The binder in this study covered a patch on a helix-turn-helix domain-containing protein from Enterobacteriaceae. Much of that surface is helical and rich in arginine, with a tyrosine among the charged side chains. Neighbouring loops and a little strand complete the site.

Target sequence: MRDLDPVLITRADIQNMLGGISRTTFYRMRQRWKREGTPFPEPVNDIMPPKGGTLYRHKEVMAFFKAKGYL

Starting minibinder, 91 residues: SLYIYELILKGLKQLREEVKGDSITAEYIQDLIDDVEEKKESGESVEIALAALDKEVSEFAKFDDPVFKKAKKSLANLVKKAKEEVKEENQ

The two are predicted to dock like this:
């Protein structure tokens, strides 16, 4: 079975992509990125979030990580 | 009790509104709301939800941002108030 990449991903998905960081660490990283002038992408606010937290656009998150040199 | 759960949720939603000018802080508060709602729907005791929120208060000590420090203070006050309600309910 082959799955397409998800269009939207949760905060929990992002935590796993970053090596299983804690929720607190994720929000502290977002504070840091904001202070650096490169804020993390904005969430999707027109869909009820599933379990795992707020939804984000997968392509925007990946582009952000690529720009940071994590990819 | 469900009454105390609703008191907690009302307080968290009010805090979310107070900090909604900072999207990062507002998202974190929304996570706490979702956690509490899940515990309420699963039938867990309100004492377990309060213990989890106590842990979150201590985690806020890791944030430097003034909005997060204000949120920590408000959350700590909410937890204290909710614990007093539990104590009165048990008397």
């Amino acid at each position: 079975m082959r799955d397409l990449d998800p269009v939207l991903i949760t905060r929990a998905d992002i935590q796993n992509m970053l090596g299983g960081i804690s929720r607190t660490t994720f929000y502290r990283m977002r504070q840091r990125w904001k202070r650096e002038g490169t804020p993390f992408p904005e969430p999707v606010n027109d869909i009820m979030p599933p379990k795992g937290g707020t939804l984000y656009r997968h392509k925007e998150v990946m582009a952000f990580f690529k720009a940071k040199g994590y990819l | 009790s469900l009454y105390i759960y609703e008191l907690i949720l009302k307080g968290l939603k009010q805090l979310r509104e107070e900090v909604k000018g900072d999207s990062i802080t507002a998202e974190y508060i929304q996570d706490l709301i979702d956690d509490v709602e899940e515990k309420k729907e699963s039938g867990e005791s309100v004492e377990i939800a309060l213990a989890a929120l106590d842990k979150e208060v201590s985690e806020f000590a890791k944030f430097d941002d003034p909005v997060f420090k204000k949120a920590k203070k408000s959350l700590a006050n909410l937890v204290k108030k909710a614990k007093e309600e539990v104590k009165e309910e048990n008397q």

All structures and binding effects described here were predicted by computation, and none was measured in a laboratory.

In the starting model, the binder's second helix laid Ile24, Glu27, Tyr28 and Asp31 against the target's Tyr27, while acidic side chains paired with the target's Arg11, Arg23, Arg30 and Lys34. The third helix, the following loop and Phe68 in the fourth helix extended the interface. Each variant carried one substitution in the binder and was compared with its parent, the best design up to that point.

## Asp65→Glu

Lengthening the loop residue Asp65 to glutamate was predicted to be neutral. The aspartate had only grazed target Gln31, whereas glutamate lay against target Arg28 and formed a salt bridge with target Arg35. Packing against the target's Pro43 and Arg11 was lost elsewhere, perhaps cancelling the gain. The starting design remained the parent.

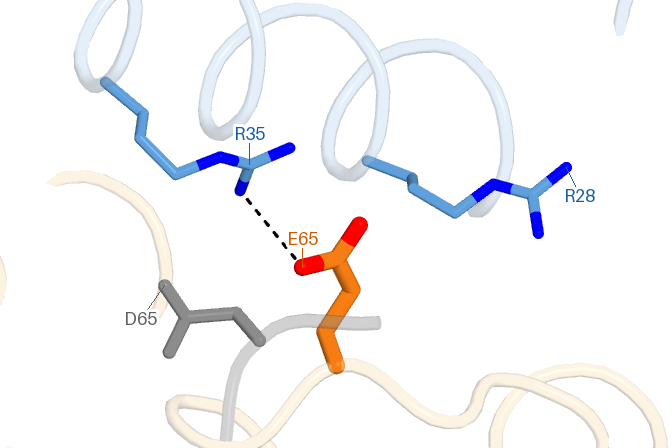
Asp65→Glu, with the old binder laid onto the new pose, the old side chain in gray, the new one in orange and target Arg28 and Arg35 in blue. Here and below, any dashes link polar atoms that lie close in one sampled model; the text counts only contacts that most of the models share.

## Ile24→Gln

With Ile24→Gln in the second helix, computed binding went down sharply. Isoleucine had nestled against the target's Tyr27, Arg30, Gln31 and Lys34, and the variant could not be placed reliably on the target. Even charged side chains have greasy stems, and these probably favored a nonpolar partner over an amide.

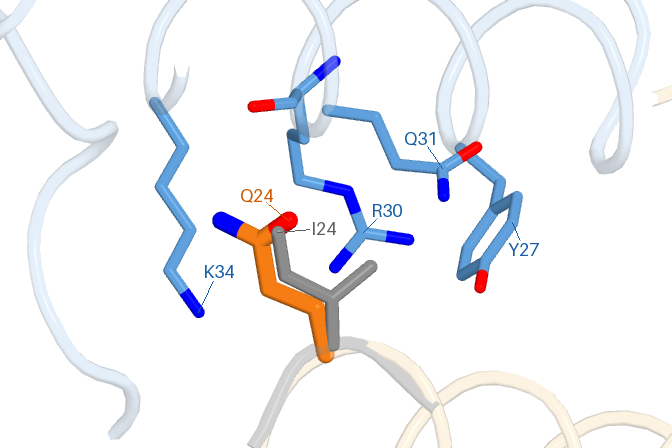
Ile24→Gln beside target Tyr27, Arg30, Gln31 and Lys34.

## Asp31→Phe

Two turns along the helix, Asp31→Phe ranked far worse. Aspartate had formed a salt bridge with target Arg11, hydrogen-bonded to target Tyr27 and rested against target Arg23. A bulky phenyl ring can supply neither polar interaction, which may be why no dependable bound arrangement emerged.

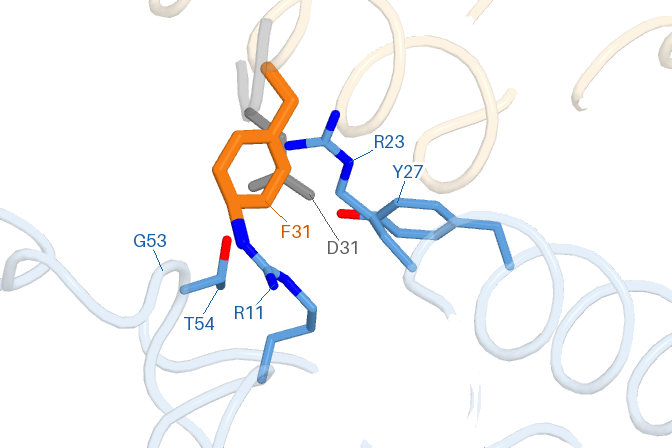
Asp31→Phe among target Arg11, Arg23, Tyr27, Gly53 and Thr54.

## Ile24→Glu

Ile24→Glu was predicted to be strongly deleterious, and the binder's placement became uncertain. An acid might seem a natural partner for the target's Arg30 and Lys34. The likelier reading is that isoleucine's nonpolar contact with these residues and with target Tyr27 was worth more than a complementary charge.

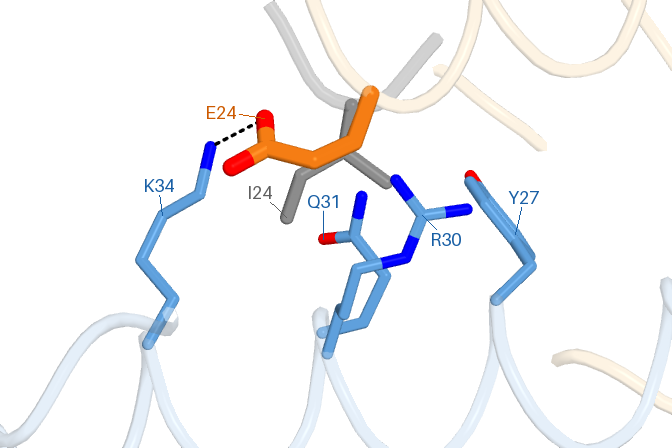
Ile24→Glu with target Tyr27, Arg30, Gln31 and Lys34.

## Pro66→Glu

Pro66→Glu, at the start of the fourth helix, was predicted to boost binding. Neither residue made lasting contact with the target, but nearby the binder's Lys62 settled against target Thr24 and its Asp65 gained a hydrogen bond to target Gln31. Removing the rigid proline may have let the adjoining loop adjust, and the added negative charge may have suited this basic target. The variant became the parent.

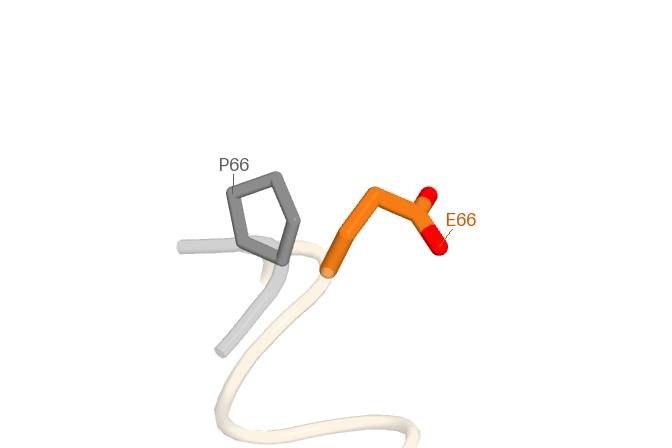
Pro66→Glu, with no target residue near enough to be drawn.

## Asp35→Pro

The Asp35→Pro variant ranked far worse than the new parent. Aspartate's salt bridge to target Arg23 gave way to a glancing contact, and the binder also lost some of its hold on the target's Thr24 and Tyr27. Proline lacks a backbone amide hydrogen, so it probably disturbed the second helix as well as removing a useful charge.

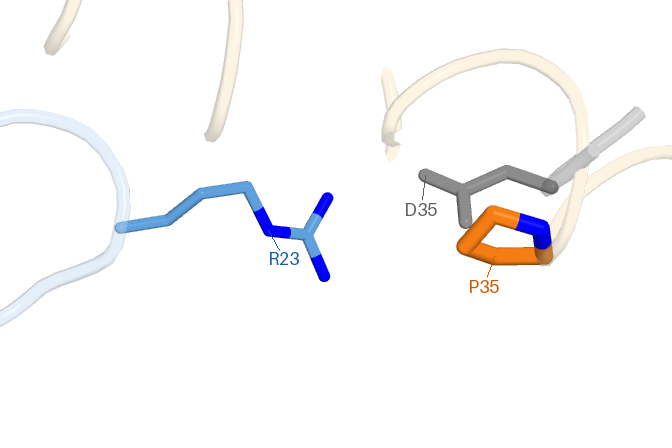
Asp35→Pro next to target Arg23.

## Leu32→Phe

Computed binding went down with Leu32→Phe in the second helix. Both side chains only brushed target Arg23, so the effect was probably indirect. The larger ring may have nudged the binder's helices: its Glu59 lost a hydrogen bond to target Thr24 and its Phe63 left target Tyr27, although new contacts formed elsewhere.

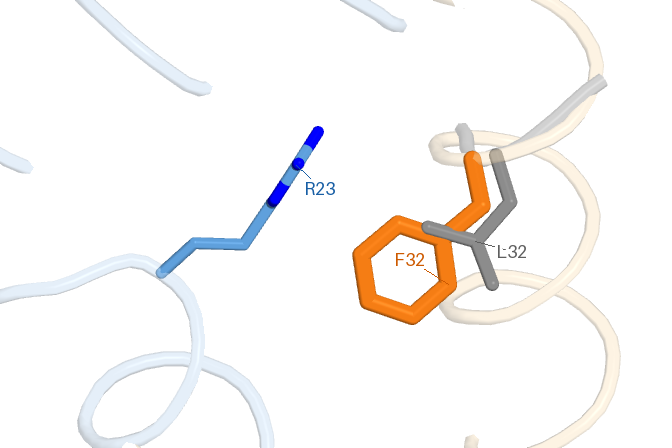
Leu32→Phe near target Arg23.

## Phe63→Gln

Phe63→Gln, in the loop after the third helix, was predicted to diminish binding. The ring had spread across the target's Thr24, Tyr27, Arg28 and Gln31, of which glutamine kept only Arg28. New hydrogen bonds from the binder's Asp22 and Thr25 to target Gln31 apparently could not replace that broad contact.

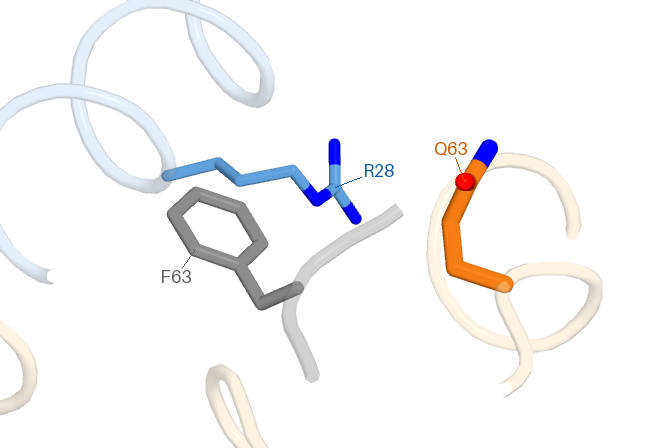
Phe63→Gln by target Arg28, with the old binder overlaid on the new pose.

## Tyr28→Phe

Tyr28→Phe removed just a hydroxyl from the second helix, yet the variant was predicted to bind far worse. Tyrosine had leaned on the target's Arg23 and Tyr27, while phenylalanine kept only the latter, and binder Phe63 and Asp65 lost contacts with target Gln31. The hydroxyl may have helped seat the ring beside the arginine, though the contacts do not fully explain so large a drop.

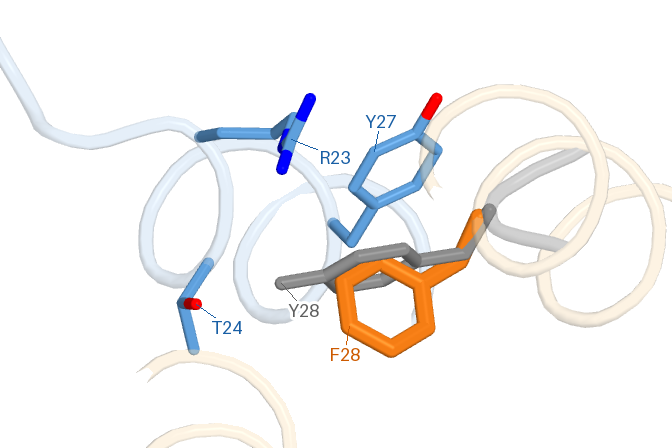
Tyr28→Phe with target Arg23, Thr24 and Tyr27.

## Glu27→Asp

Shortening Glu27 to aspartate in the second helix was predicted to be beneficial. Glutamate had formed a salt bridge with target Arg30 but also sat close to the negative charge of target Glu42. Aspartate kept the bridge and the packing against target Tyr27, added a backbone hydrogen bond to that tyrosine, and stood clear of Glu42. Together these changes seem to have outweighed lost contacts with the target's Pro43 and Tyr56. The substitution joined Glu66 in the parent.

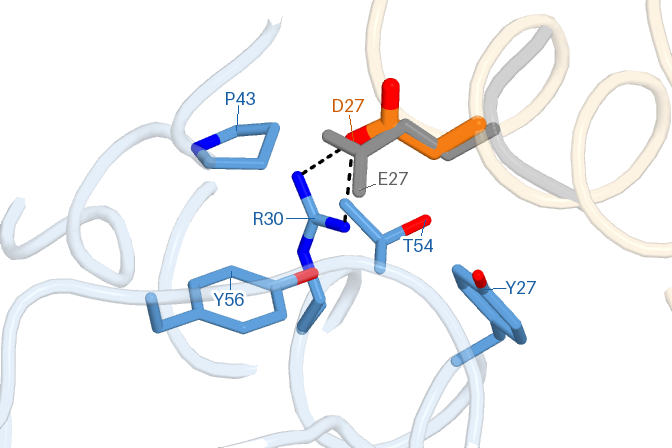
Glu27→Asp among target Tyr27, Arg30, Pro43, Thr54 and Tyr56.

## Leu32→Arg

Leu32→Arg sent computed binding steeply down. Where leucine had made only slight contact, arginine put a positive charge near target Arg23, and the binder's Asp27 lost its hold on target Tyr27. Repulsion is a plausible cause, although the setback with phenylalanine suggests that leucine's fit within the binder also mattered.

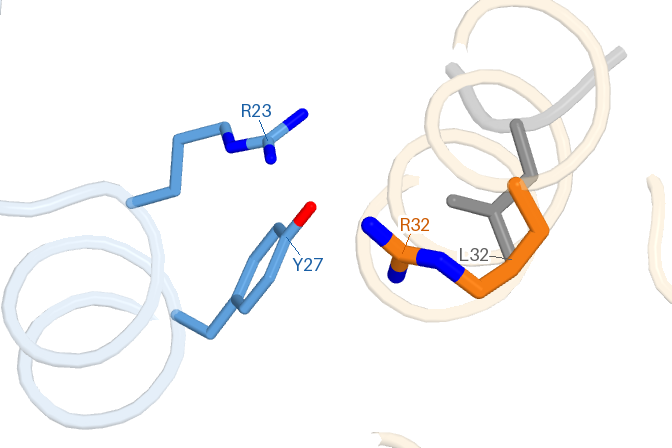
Leu32→Arg beside target Arg23 and Tyr27.

## Val86→Ala

Val86→Ala, late in the fourth helix, ranked about level with the parent and was not kept. Neither side chain had any persistent contact with the target, so trimming this one presumably left the interface alone.

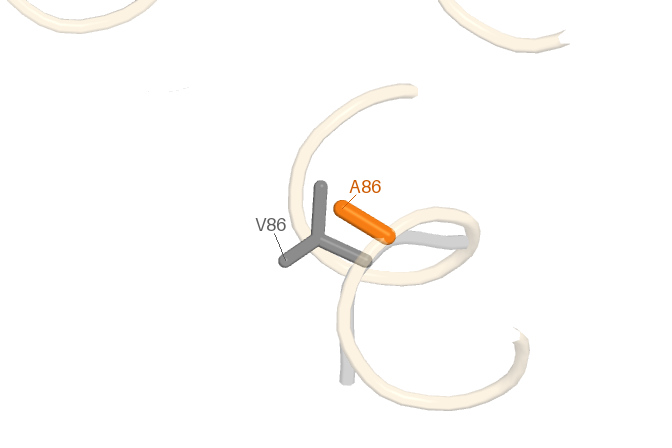
Val86→Ala, with no target residue within drawing distance.

## Asp31→Phe in a later parent

Asp31→Phe, now alongside Asp27 and Glu66, was again predicted to be strongly deleterious. In this parent, Asp31 hydrogen-bonded to the target's Thr54 as well as its Tyr27, and still paired with target Arg11. With phenylalanine no convincing complex formed, reinforcing the inference that this spot calls for a small, charged hydrogen-bond acceptor.

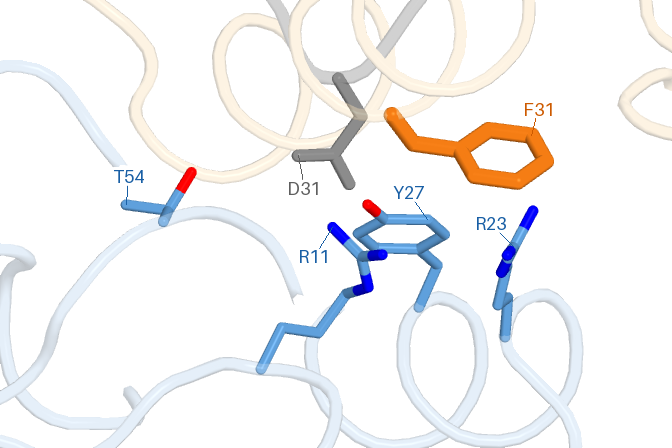
Asp31→Phe with target Arg11, Arg23, Tyr27 and Thr54.

## Ile24→His

The Ile24→His variant ranked far worse. Histidine left isoleucine's contacts with target Tyr27, Gln31 and Lys34, and hydrogen-bonded to the target's Arg30, Tyr56 and Phe40 backbone. The binder shifted, and its Asp27 and Asp31 lost their hydrogen bonds to target Tyr27. As with glutamine and glutamate, a more polar residue seemed unable to hold the helix where isoleucine had.

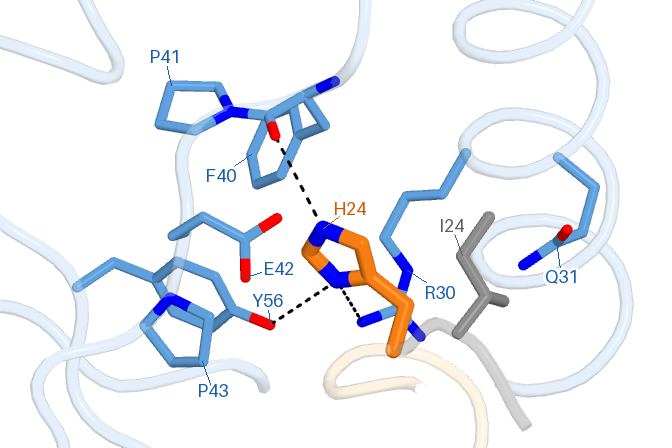
Ile24→His among target residues including Arg30, Gln31, Phe40 and Tyr56.

## Asp65→Gln

Asp65→Gln was predicted to diminish binding greatly. Aspartate's hydrogen bond to target Gln31 gave way to faint contacts with that residue and target Arg35, and binder Asp27 lost its backbone hydrogen bond to target Tyr27. Glutamate had been tolerated here, albeit in an earlier parent, so negative charge may have mattered more than side-chain length.

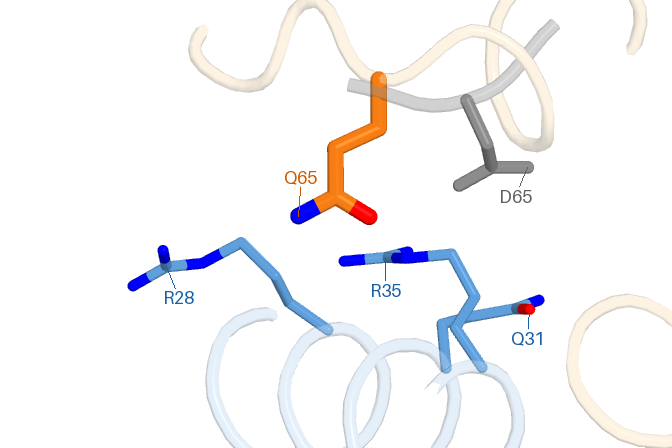
Asp65→Gln near target Arg28, Gln31 and Arg35, with the old binder superimposed on the new pose.

## Ser23→Glu

Computed binding was essentially unchanged by Ser23→Glu, at the start of the second helix. Serine had skimmed the target's Arg30 and Glu42, while glutamate formed a salt bridge with target Lys34. Binder Glu38 meanwhile lost its packing against target Lys51, possibly offsetting the gain. The parent kept its serine.

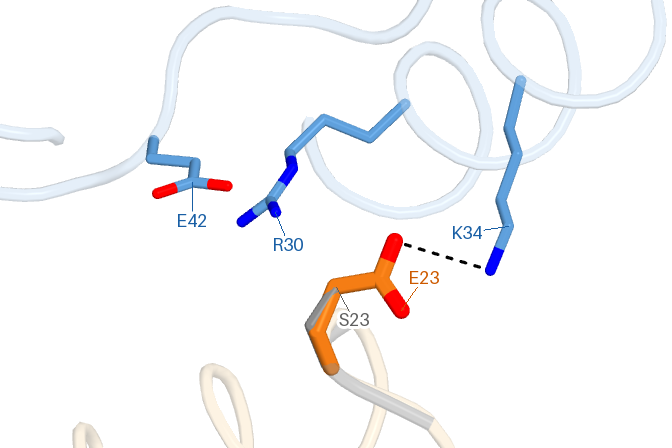
Ser23→Glu beside target Arg30, Lys34 and Glu42.

## Lys62→Tyr

With Lys62→Tyr, at the end of the third helix, the design was predicted to bind worse. Tyrosine preserved lysine's contact with target Thr24 and its backbone hydrogen bond to target Arg28, and added packing against that arginine. These contacts do not explain the decline.

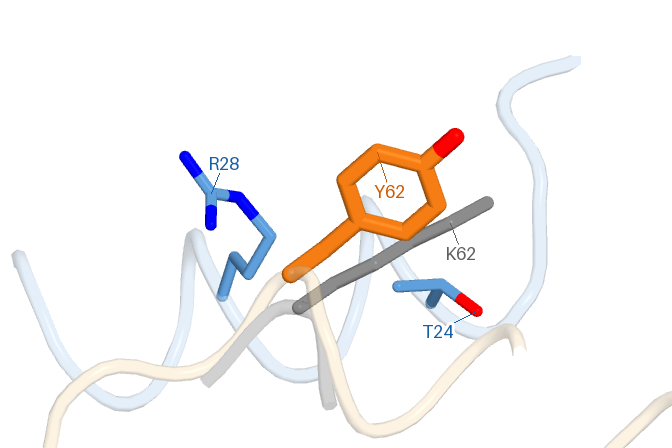
Lys62→Tyr next to target Thr24 and Arg28.

## Asp34→Gly

Asp34→Gly, in the second helix, ranked better. Aspartate had lightly touched target Pro49, and glycine made similarly slight contact with the target's Gly52 and Gly53. Elsewhere, binder Ser23 gained a hydrogen bond to target Glu42, and binder Asp27 met target Pro43 while also drawing near the like charge of Glu42. Binder Asp31 lost some packing, and binder Glu38 its salt bridge to target Lys51.

Glycine usually destabilizes helices, but removing the side chain may have let this one settle against the target's loop. The mixed contact changes leave that uncertain. The variant became the parent.

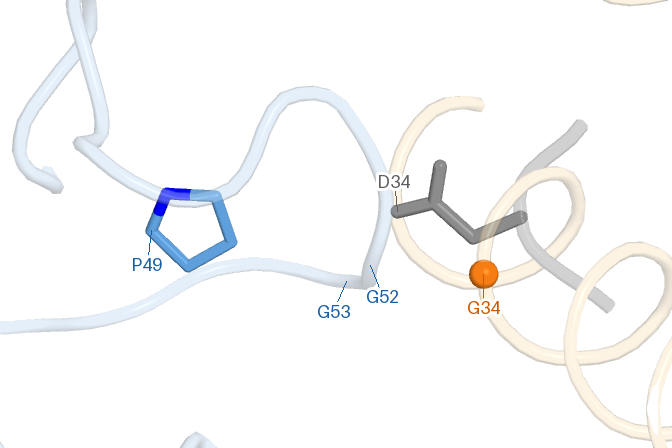
Asp34→Gly by target Pro49, Gly52 and Gly53.

## Asp35→Trp

Asp35→Trp was predicted to be highly deleterious. Tryptophan lay against target Arg23 but could not reproduce the salt bridge. The binder moved, and its Asp27 lost contacts with target Tyr27. Since proline had also fared badly here, the missing negative charge is the simplest shared explanation.

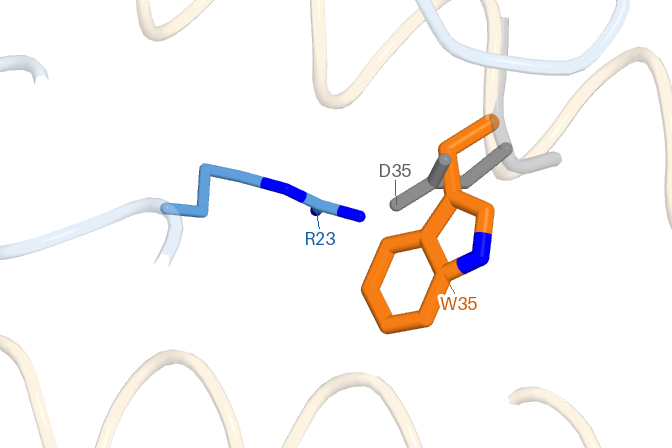
Asp35→Trp beside target Arg23.

## What the predictions favor for this target

The best design overall combined Pro66→Glu, Glu27→Asp and Asp34→Gly. It ranked far better than the starting binder, and its interface was predicted with confidence.

Final sequence: SLYIYELILKGLKQLREEVKGDSITADYIQDLIGDVEEKKESGESVEIALAALDKEVSEFAKFDDEVFKKAKKSLANLVKKAKEEVKEENQ

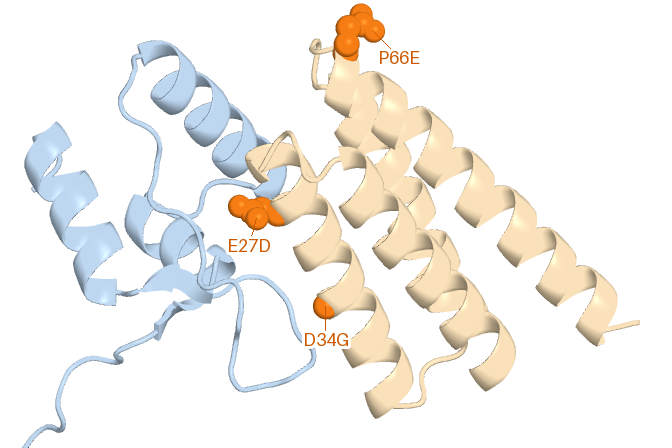
The whole final complex, with the target in pale blue, the binder in pale orange and the side chains that differ from the start as orange spheres.

The predictions favor a binder that gathers nonpolar and aromatic side chains around the target's Tyr27. Binder position 24 did best as the hydrophobic isoleucine, position 28 as tyrosine with its hydroxyl intact, and position 63 as phenylalanine spanning the target's helix.

Around that core, the predictions favor acids facing the target's arginines. The binder's Asp27, Asp31 and Asp35 paired with the target's Arg30, Arg11 and Arg23 respectively, and the shorter acid was preferred at 27. Binder position 65 also appeared to need a negative charge. Residues with little direct contact counted too, with leucine favored at binder position 32, glycine at 34 and glutamate over proline at 66.

On the binder, the predictions argue against polar replacements at 24 or 63, a positive charge near target Arg23, proline within the second helix, and aromatic rings at 31, 32, 35 or 62. Extra contacts alone did not assure better computed binding, and the favored designs kept both the packing of Ile24, Tyr28 and Phe63 and the acidic side chains around them.